Interviewer: The target is a DUF317 domain-containing protein, with this sequence: MNQCTAVALLPPPAYAVALADPGQSPEAGHVLCELGEGHAEDHAAMLWDQDGWPGSAVWVRWDAGDARLAPLPWCSVLDPRDADAACGLFAGHPAAHDWEVVDPTGAAITEELARLHPHLFR

The starting nanobody, numbered sequentially along its chain, is: QVQLVESGGGLVQPGGSLRLSCAASRSIISRLEVGWYRQAPGKERESVASHGILYPPEYADSVKGRFTISRDNAKNTVYLQMNSLKPEDTAVYYCTTKREFLPPESWGQGTQVTVSS

Predicted structure:
């Protein structure tokens, strides 16, 4: 399943703003939606793991309008190819688990590099 | 809740090689910057290598040409290939993951590398 192509711009972190030289603007962060394509739900990207409470992380969620932060529990489904790893998406995410989501641009670049430089991909 | 587990450290002679591994408990490394840091006794922790999503790897000057960072997204694992090891490479090596624009959030427990002449 191809990855969703939605992008969100995030304001620069407060510390970057506080340390910026006069007359400079810190660069905004940006994230690509991490869900599989064709979802009806708001877009999502994981920002950081939330320490101390059972299995959650902070996500940015957005639609055509504003972005917001949301703490969401981690998905509990184990990777069928690696039982030591769980899905890297939030609980109740749209159908595809993250190991089934492929960025076609990244995949095409990796495939070409592997063809040209097979030693680097061993 | 994301656990990072380093392995592959050990005792090696100068000029030797080691490959460090860092396994993540979640399928997340394809979407994050990955990095290796090291800390020798009595010294501050320093960045050794980092690799963002769409950027080439970056290395500390002291390890350029000897160390290579890589990742295997299917195995949720980050690697550090260390060649031509020197006694000054002796340290505990830590892996981390983060968004490029955020400070590091997840750290491993570290793996000891000792280069003994």
């Amino acid at each position: 399943m191809n990855q969703c192509t939605a992008v969100a711009l995030l304001p620069p972190p407060a510390y970057a703003v506080a340390l910026a030289d006069p007359g400079q603007s810190p660069e905004a962060g940006h994230v690509l939606c991490e869900l599989g394509e064709g979802h009806a739900e708001d877009h999502a990207a994981m920002l950081w793991d939330q320490d101390g409470w059972p299995g959650s992380a902070v996500w940015v969620r957005w639609d055509a309008g504003d972005a917001r932060l949301a703490p969401l529990p981690w998905c509990s489904v184990l990777d069928p190819r690696d039982a030591d790893a769980a899905c890297g998406l939030f609980a109740g995410h749209p159908a595809a688990h993250d190991w089934e989501v492929v960025d076609p641009t990244g995949a095409a670049i990796t495939e070409e590099l592997a063809r040209l430089h097979p030693h680097l991909f061993r | 809740q994301v656990q990072l587990v380093e392995s592959g450290g050990g005792l090696v002679q100068p000029g030797g090689s080691l490959r460090l591994s860092c396994a993540a408990s979640r399928s997340i490394i394809s979407r994050l910057e990955v990095g290796w840091y090291r800390q020798a006794p009595g010294k501050e922790r320093e960045s050794v290598a980092s690799h963002g999503i769409l950027y080439p790897p970056e290395y500390a000057d002291s390890v350029k040409g000897r160390f290579t960072i890589s990742r295997d997204n299917a195995k949720n694992t980050v690697y550090l290939q260390m060649n031509s090891l020197k006694p000054e490479d002796t340290a505990v090596y830590y892996c981390t993951t983060k968004r490029e624009f955020l400070p590091p959030e997840s750290w491993g427990q570290g793996t000891q590398v000792t280069v003994s002449s």

Designer: Every structure and change in binding here is a prediction, not a measurement.

Interviewer: What does the first step, F101Q in CDR3, do?

Designer: It ranks lower than the starting design, which stays the reference. The binder's Phe101 rests against the target's Gly29 and Val31, whereas glutamine only grazes that area. A polar amide is probably a poor substitute for a flat, nonpolar ring here.

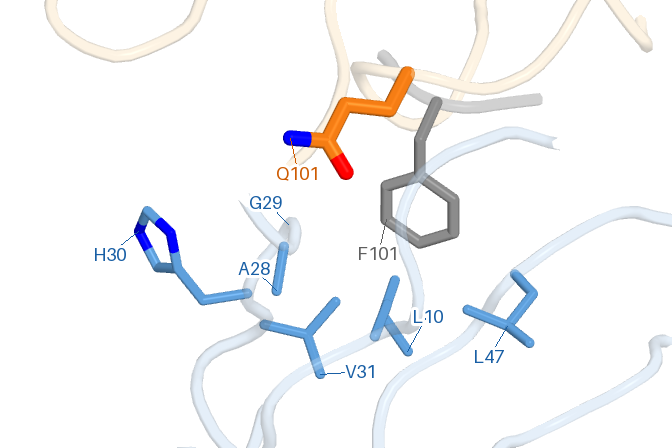
F101Q near the target's Gly29 and Val31, with the old side chain gray, the new one orange and target residues blue. In every panel, a dashed line is a polar contact in that particular model; only those that persist from model to model count as bonds in the text.

Interviewer: And R99L, in the same loop?

Designer: The predicted effect is strongly negative. The binder's Arg99 forms a salt bridge with the target's Glu34, hydrogen-bonds to the backbone of Met46 and lies against Val31 and Leu47. Leucine can make neither polar link, which may be why no reliable complex emerges.

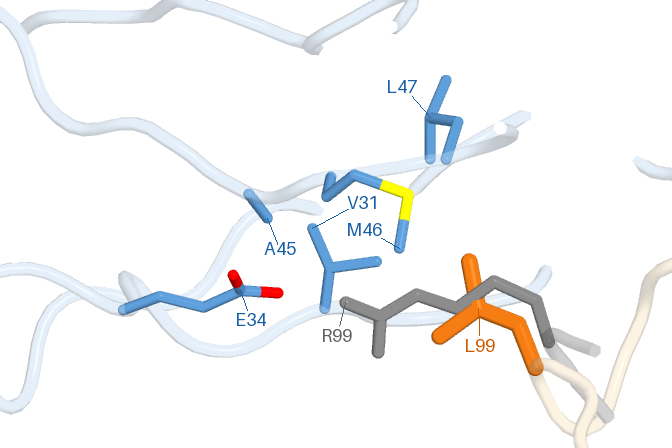
R99L with the target's Glu34, Met46 and Leu47.

Interviewer: What about S27I, in CDR1?

Designer: It ranks far lower. The binder's Ser27 hydrogen-bonds to the target's Asp98 and pairs backbone to backbone with Ala86. With isoleucine the binder's placement becomes uncertain; a branched, greasy side chain seems ill suited to this polar spot.

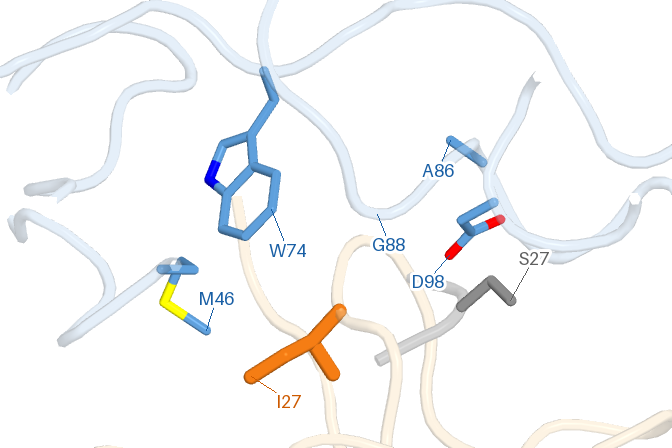
S27I laid onto the reference pose, by the target's Ala86 and Asp98.

Interviewer: How does R31F fare, also in CDR1?

Designer: Far lower as well. The binder's Arg31 forms salt bridges to the target's Glu34 and Asp98 and a hydrogen bond to the backbone of Gly88. Phenylalanine offers neither charge nor a side-chain donor, and it yields no dependable pose.

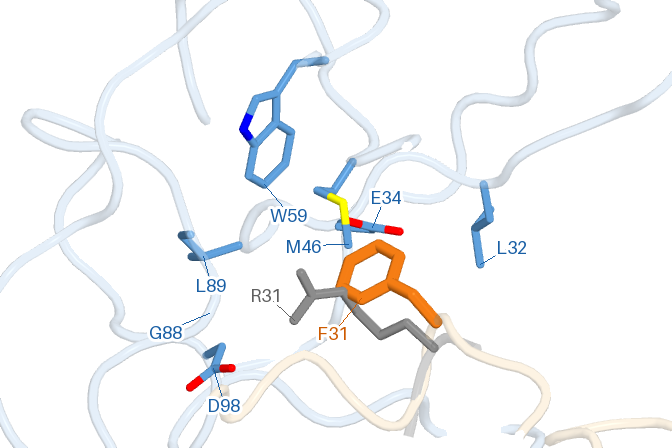
R31F laid onto the reference pose, among the target's Glu34, Gly88 and Asp98.

Interviewer: Next comes a pair, S27L+E105Q.

Designer: The effect is strongly negative, with no trustworthy placement. Leucine removes the hydroxyl of the binder's Ser27, while glutamine neutralizes its Glu105, which sits against the target's Trp48. The isoleucine result makes position 27 the suspect, but this step cannot separate the swaps.

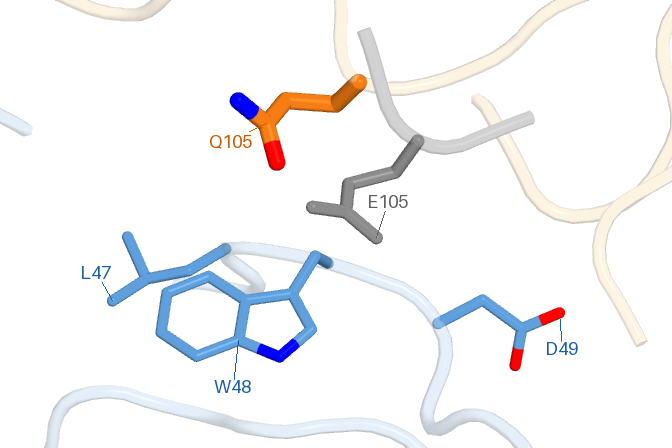
E105Q beside the target's Trp48 and Asp49.

Interviewer: And E105R alone, in CDR3?

Designer: That ranks higher and becomes the reference. Arginine lies against the target's Trp48, as glutamate did, so the contacts leave the gain unexplained. A positive charge may better suit that aromatic ring and the neighboring Asp49, though no new salt bridge appears.

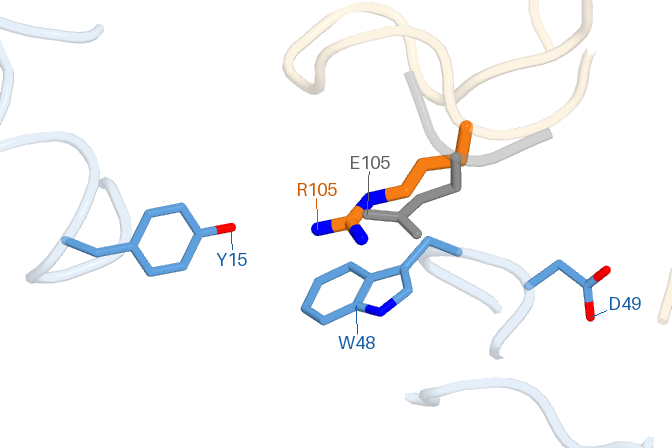
E105R with the target's Tyr15, Trp48 and Asp49.

Interviewer: What happens with P57Y, in CDR2?

Designer: The ranking hardly moves, so proline stays. The binder's Pro57 only brushes the target's Leu120, and tyrosine finds no lasting partner. The binder's Pro103 picks up contact with the target's Tyr15, without evident benefit.

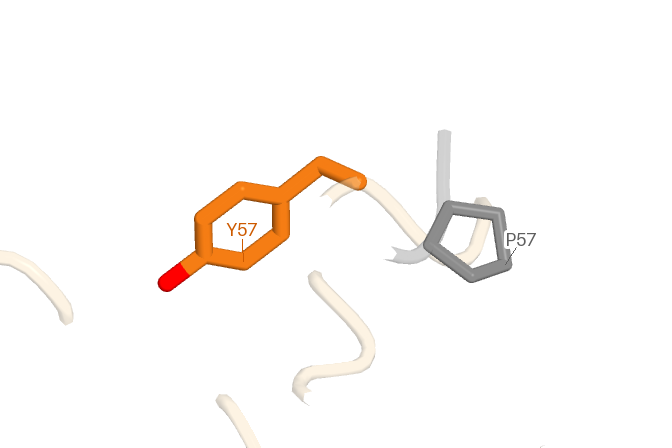
P57Y with the old binder laid onto the new pose and no target residue close enough to draw.

Interviewer: What does S27R do?

Designer: It ranks about level, and serine is kept. Arginine preserves the backbone pairing with the target's Ala86, forms salt bridges with Asp79 and Asp98, and touches Ala85 and Trp99. However, it approaches the target's like-charged Arg81, and the binder's Arg31 loses its bridge to Asp98. Gains and costs plausibly cancel. Size alone evidently isn't the obstacle at this position.

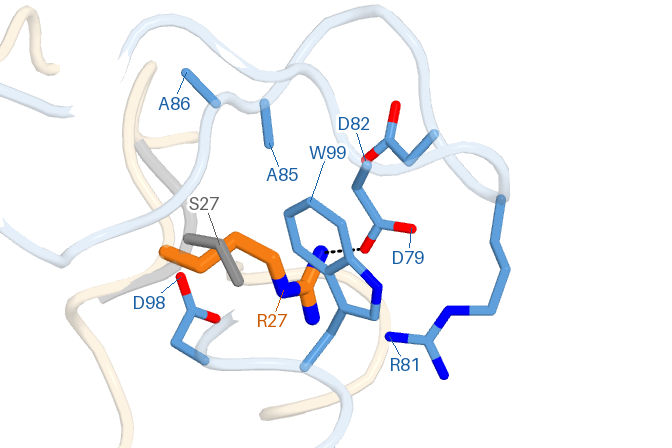
S27R among the target's Asp79, Arg81, Asp98 and Trp99.

Interviewer: How about R26F+Y59M, spanning CDR1 and CDR2?

Designer: The predicted effect is negative. Phenylalanine still meets the target's Trp74 and Ala86, but lacks the hydrogen bonds that the binder's Arg26 makes to the backbones of Cys75 and Cys87. The binder shifts, making some new contacts while its Val2 leaves the target's Asp49 and Trp74. Neither residue at binder position 59 makes steady contact, so losing arginine is the likelier cause, though it isn't isolated.

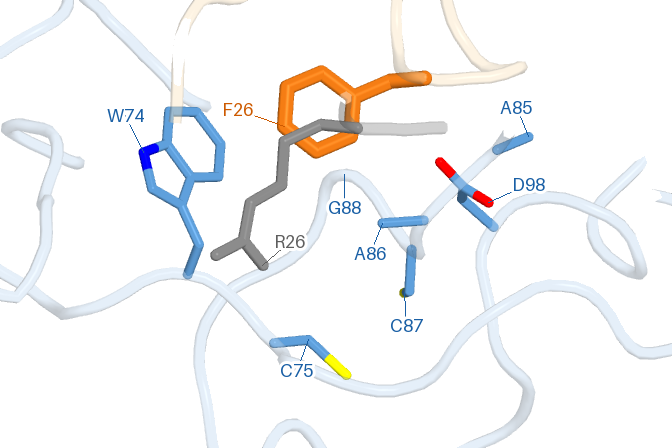
R26F by the target's Trp74, Cys75, Ala86 and Cys87.

Interviewer: And R99K+F101W, both in CDR3?

Designer: This pair ranks higher and joins E105R in the reference. Lysine retains arginine's links to the target's Glu34, Met46 and Leu47. Tryptophan keeps contact with the target's Leu10 and Gly29, and trades Val31 for Pro13 and Ala28. The binder's Pro103 also settles against the target's Tyr15 and Ala16, although its Leu102 leaves Leu47. The broader ring may help seat the loop, but neither swap can be credited alone.

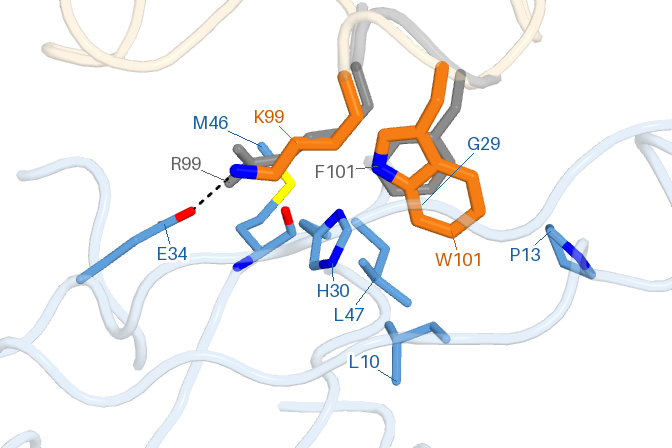
R99K+F101W with the target's Leu10, Pro13, Gly29, Glu34 and Met46.

Interviewer: What comes of L54F, in CDR2?

Designer: No appreciable change in rank, so leucine remains. Both side chains touch the target's Ile109, and phenylalanine also reaches Gly106. This helical surface seems to accept either nonpolar group without rewarding extra bulk.

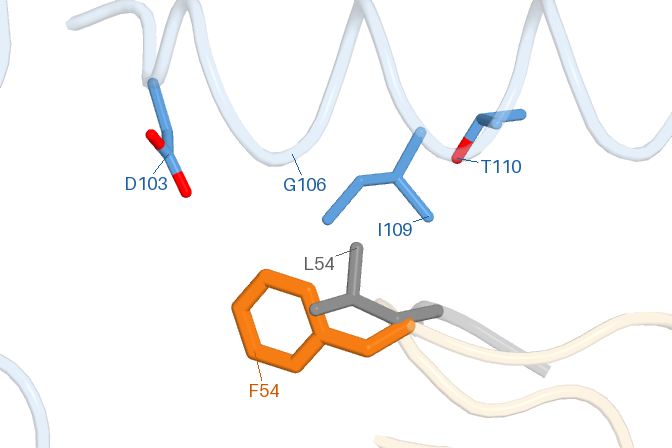
L54F near the target's Gly106 and Ile109.

Interviewer: Then K99I?

Designer: It ranks far lower. Isoleucine still touches the target's Leu47, but the salt bridge to Glu34 and hydrogen bond to Met46 vanish. Farther off, the binder's Asn76 loses its bonds to the target's Asp79 and Asp82. Together with R99L, this suggests the position needs a positively charged donor.

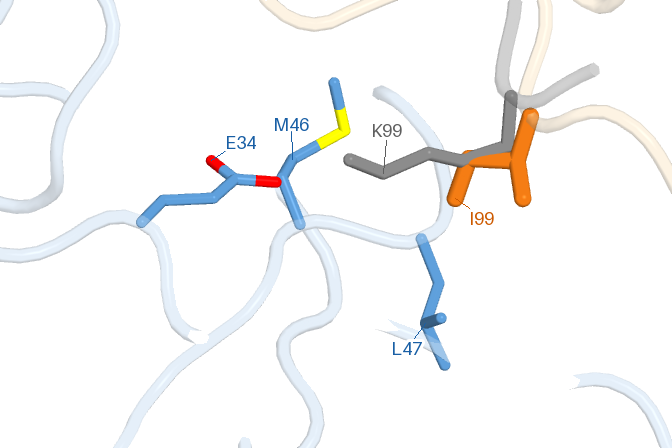
K99I with the target's Glu34, Met46 and Leu47.

Interviewer: What about S27T?

Designer: The effect is strongly negative, and the pose is no longer reliable. Threonine has a hydroxyl that could in principle bond to the target's Asp98, as serine's does. Its extra methyl, branching close to the backbone, perhaps disturbs the pairing with Ala86.

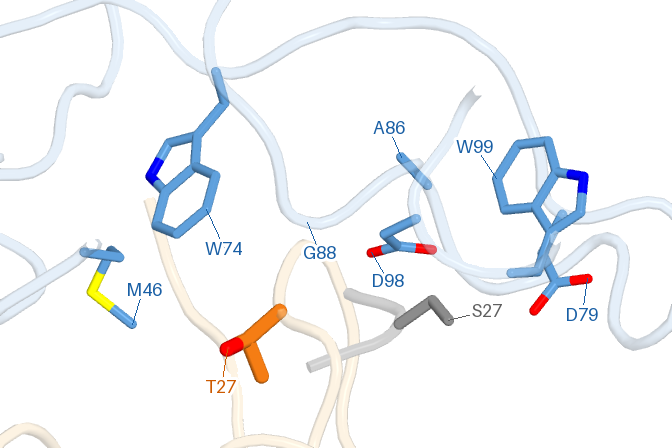
S27T laid onto the reference pose, near the target's Asp79, Ala86 and Asp98.

Interviewer: How does W101N do?

Designer: Its rank falls a long way. The binder's Trp101 covers the target's Leu10, Pro13, Ala28 and Gly29, while asparagine merely skims His30. The binder's Pro103 also loses its backbone hydrogen bond to the target's Tyr15. As with glutamine, a polar amide seems unable to replace the ring.

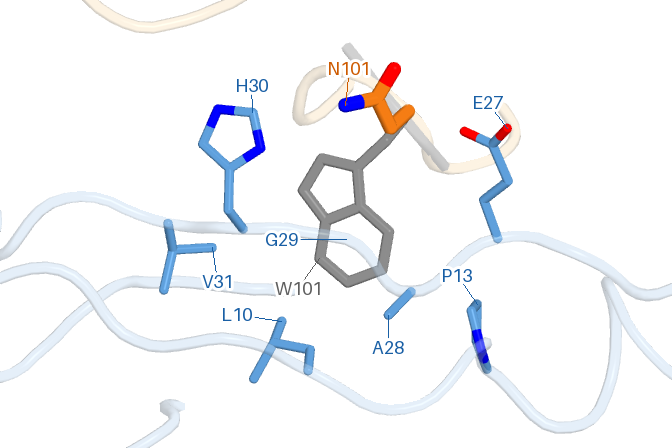
W101N by the target's Leu10, Pro13, Gly29 and His30.

Interviewer: And G52A, in CDR2?

Designer: The predicted effect is positive, and alanine enters the reference. Neither residue makes steady contact with the target, so any benefit is presumably indirect. The binder's His51 and Pro57 now meet the target's Leu120 and His117, respectively. Alanine, less flexible than glycine, may steady the loop. The gain comes despite the binder's Arg19 nearing the target's Arg122.

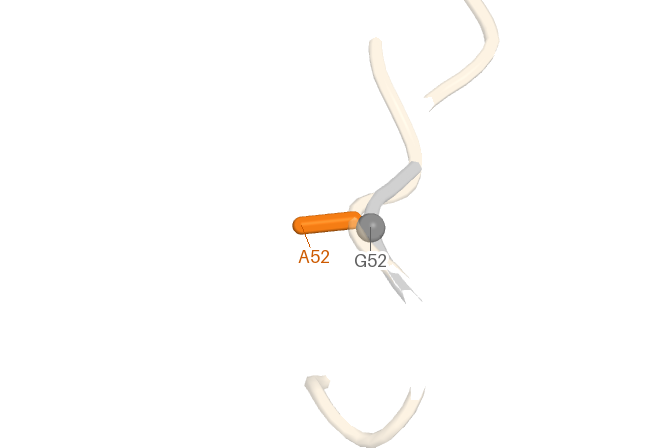
G52A, with no target residue close enough to draw.

Interviewer: What does S27V give?

Designer: A far lower rank, with no convincing pose. In this reference, the binder's Ser27 hydrogen-bonds to the target's Asp79, Arg81 and Asp98. Valine's side chain cannot do so, and it shares the early branching of threonine and isoleucine, so both features may count against it.

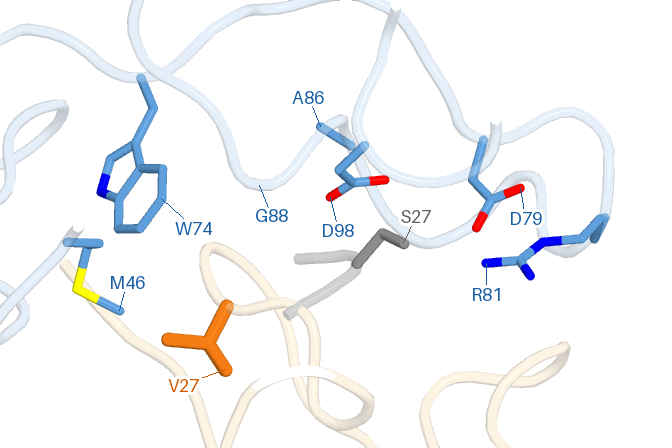
S27V laid onto the reference pose, among the target's Asp79, Arg81, Ala86 and Asp98.

Interviewer: And P103L, in CDR3?

Designer: That ranks lower. The binder's Pro103 nestles against the target's Tyr15, Ala16 and Leu19, with a backbone hydrogen bond to Tyr15. Leucine lies against Leu47 and Trp48 instead, and the binder's Arg105 loses contact with the target's Tyr15 and Trp48. Proline's rigid ring probably holds the loop in a shape that fits this helix.

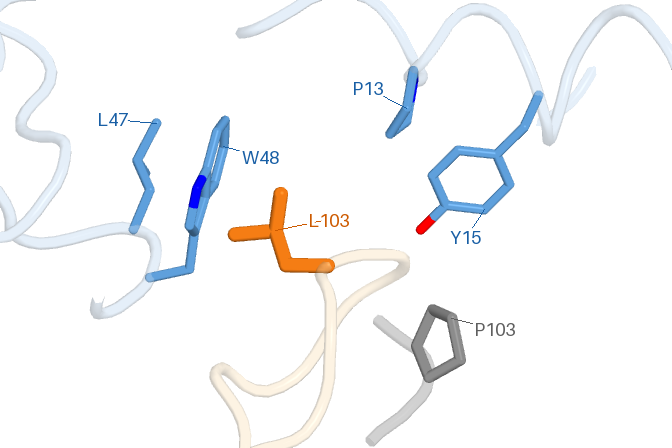
P103L with the old binder laid onto the new pose, near the target's Tyr15, Leu47 and Trp48.

Interviewer: What about R31G?

Designer: The effect is strongly negative, leaving the placement in doubt. Glycine removes the side chain that links the target's Glu34, Asp98 and Gly88. Since bulky phenylalanine fares badly too, the charge and hydrogen bonds are probably what matter.

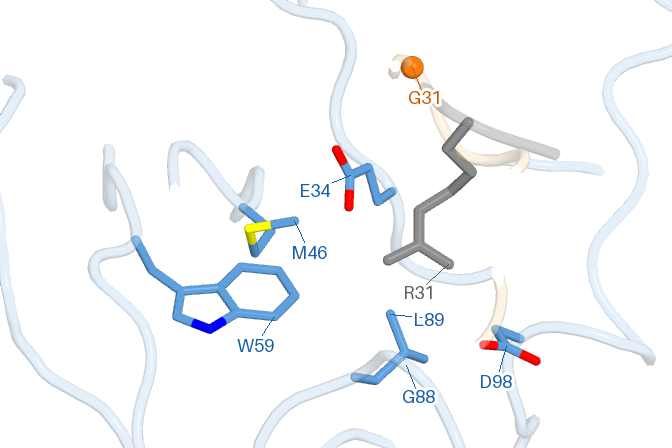
R31G laid onto the reference pose, by the target's Glu34, Gly88 and Asp98.

Interviewer: Which design comes out best overall?

Designer: The one carrying G52A+R99K+F101W+E105R. It ranks far higher than the start, and its interface is predicted with confidence. Its sequence is: QVQLVESGGGLVQPGGSLRLSCAASRSIISRLEVGWYRQAPGKERESVASHAILYPPEYADSVKGRFTISRDNAKNTVYLQMNSLKPEDTAVYYCTTKKEWLPPRSWGQGTQVTVSS

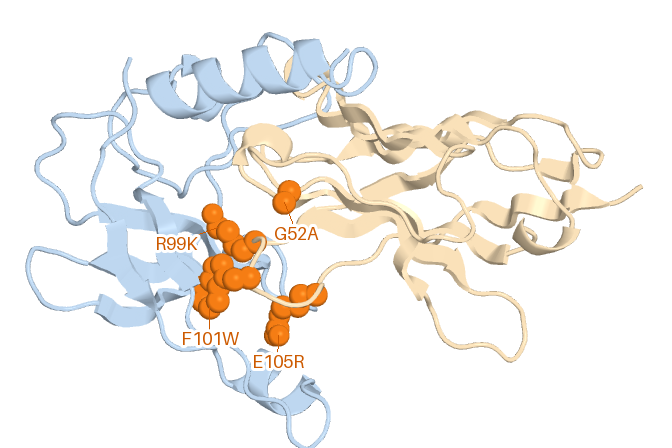
The final complex, with the target pale blue, the binder pale orange and side chains that differ from the start as orange spheres.

Interviewer: So what does this target want from a binder?

Designer: The predictions favor positive charges facing its acidic residues: the binder's Arg31 toward Glu34 and Asp98, and lysine or arginine at binder position 99 toward Glu34. In CDR1 they favor serine at 27, with arginine tolerated, and probably Arg26 for its bonds to the target's backbone.

In CDR3 they favor an aromatic ring at 101 over the target's patch around Gly29, proline at 103 against its Tyr15 helix, and arginine over glutamate at 105, beside its Trp48. In CDR2, alanine is preferred to glycine at 52, while larger rings at 54 or 57 add nothing evident.

The predictions argue against losing the charge at binder positions 31 or 99, branched side chains at 27, even threonine, and polar amides at 101.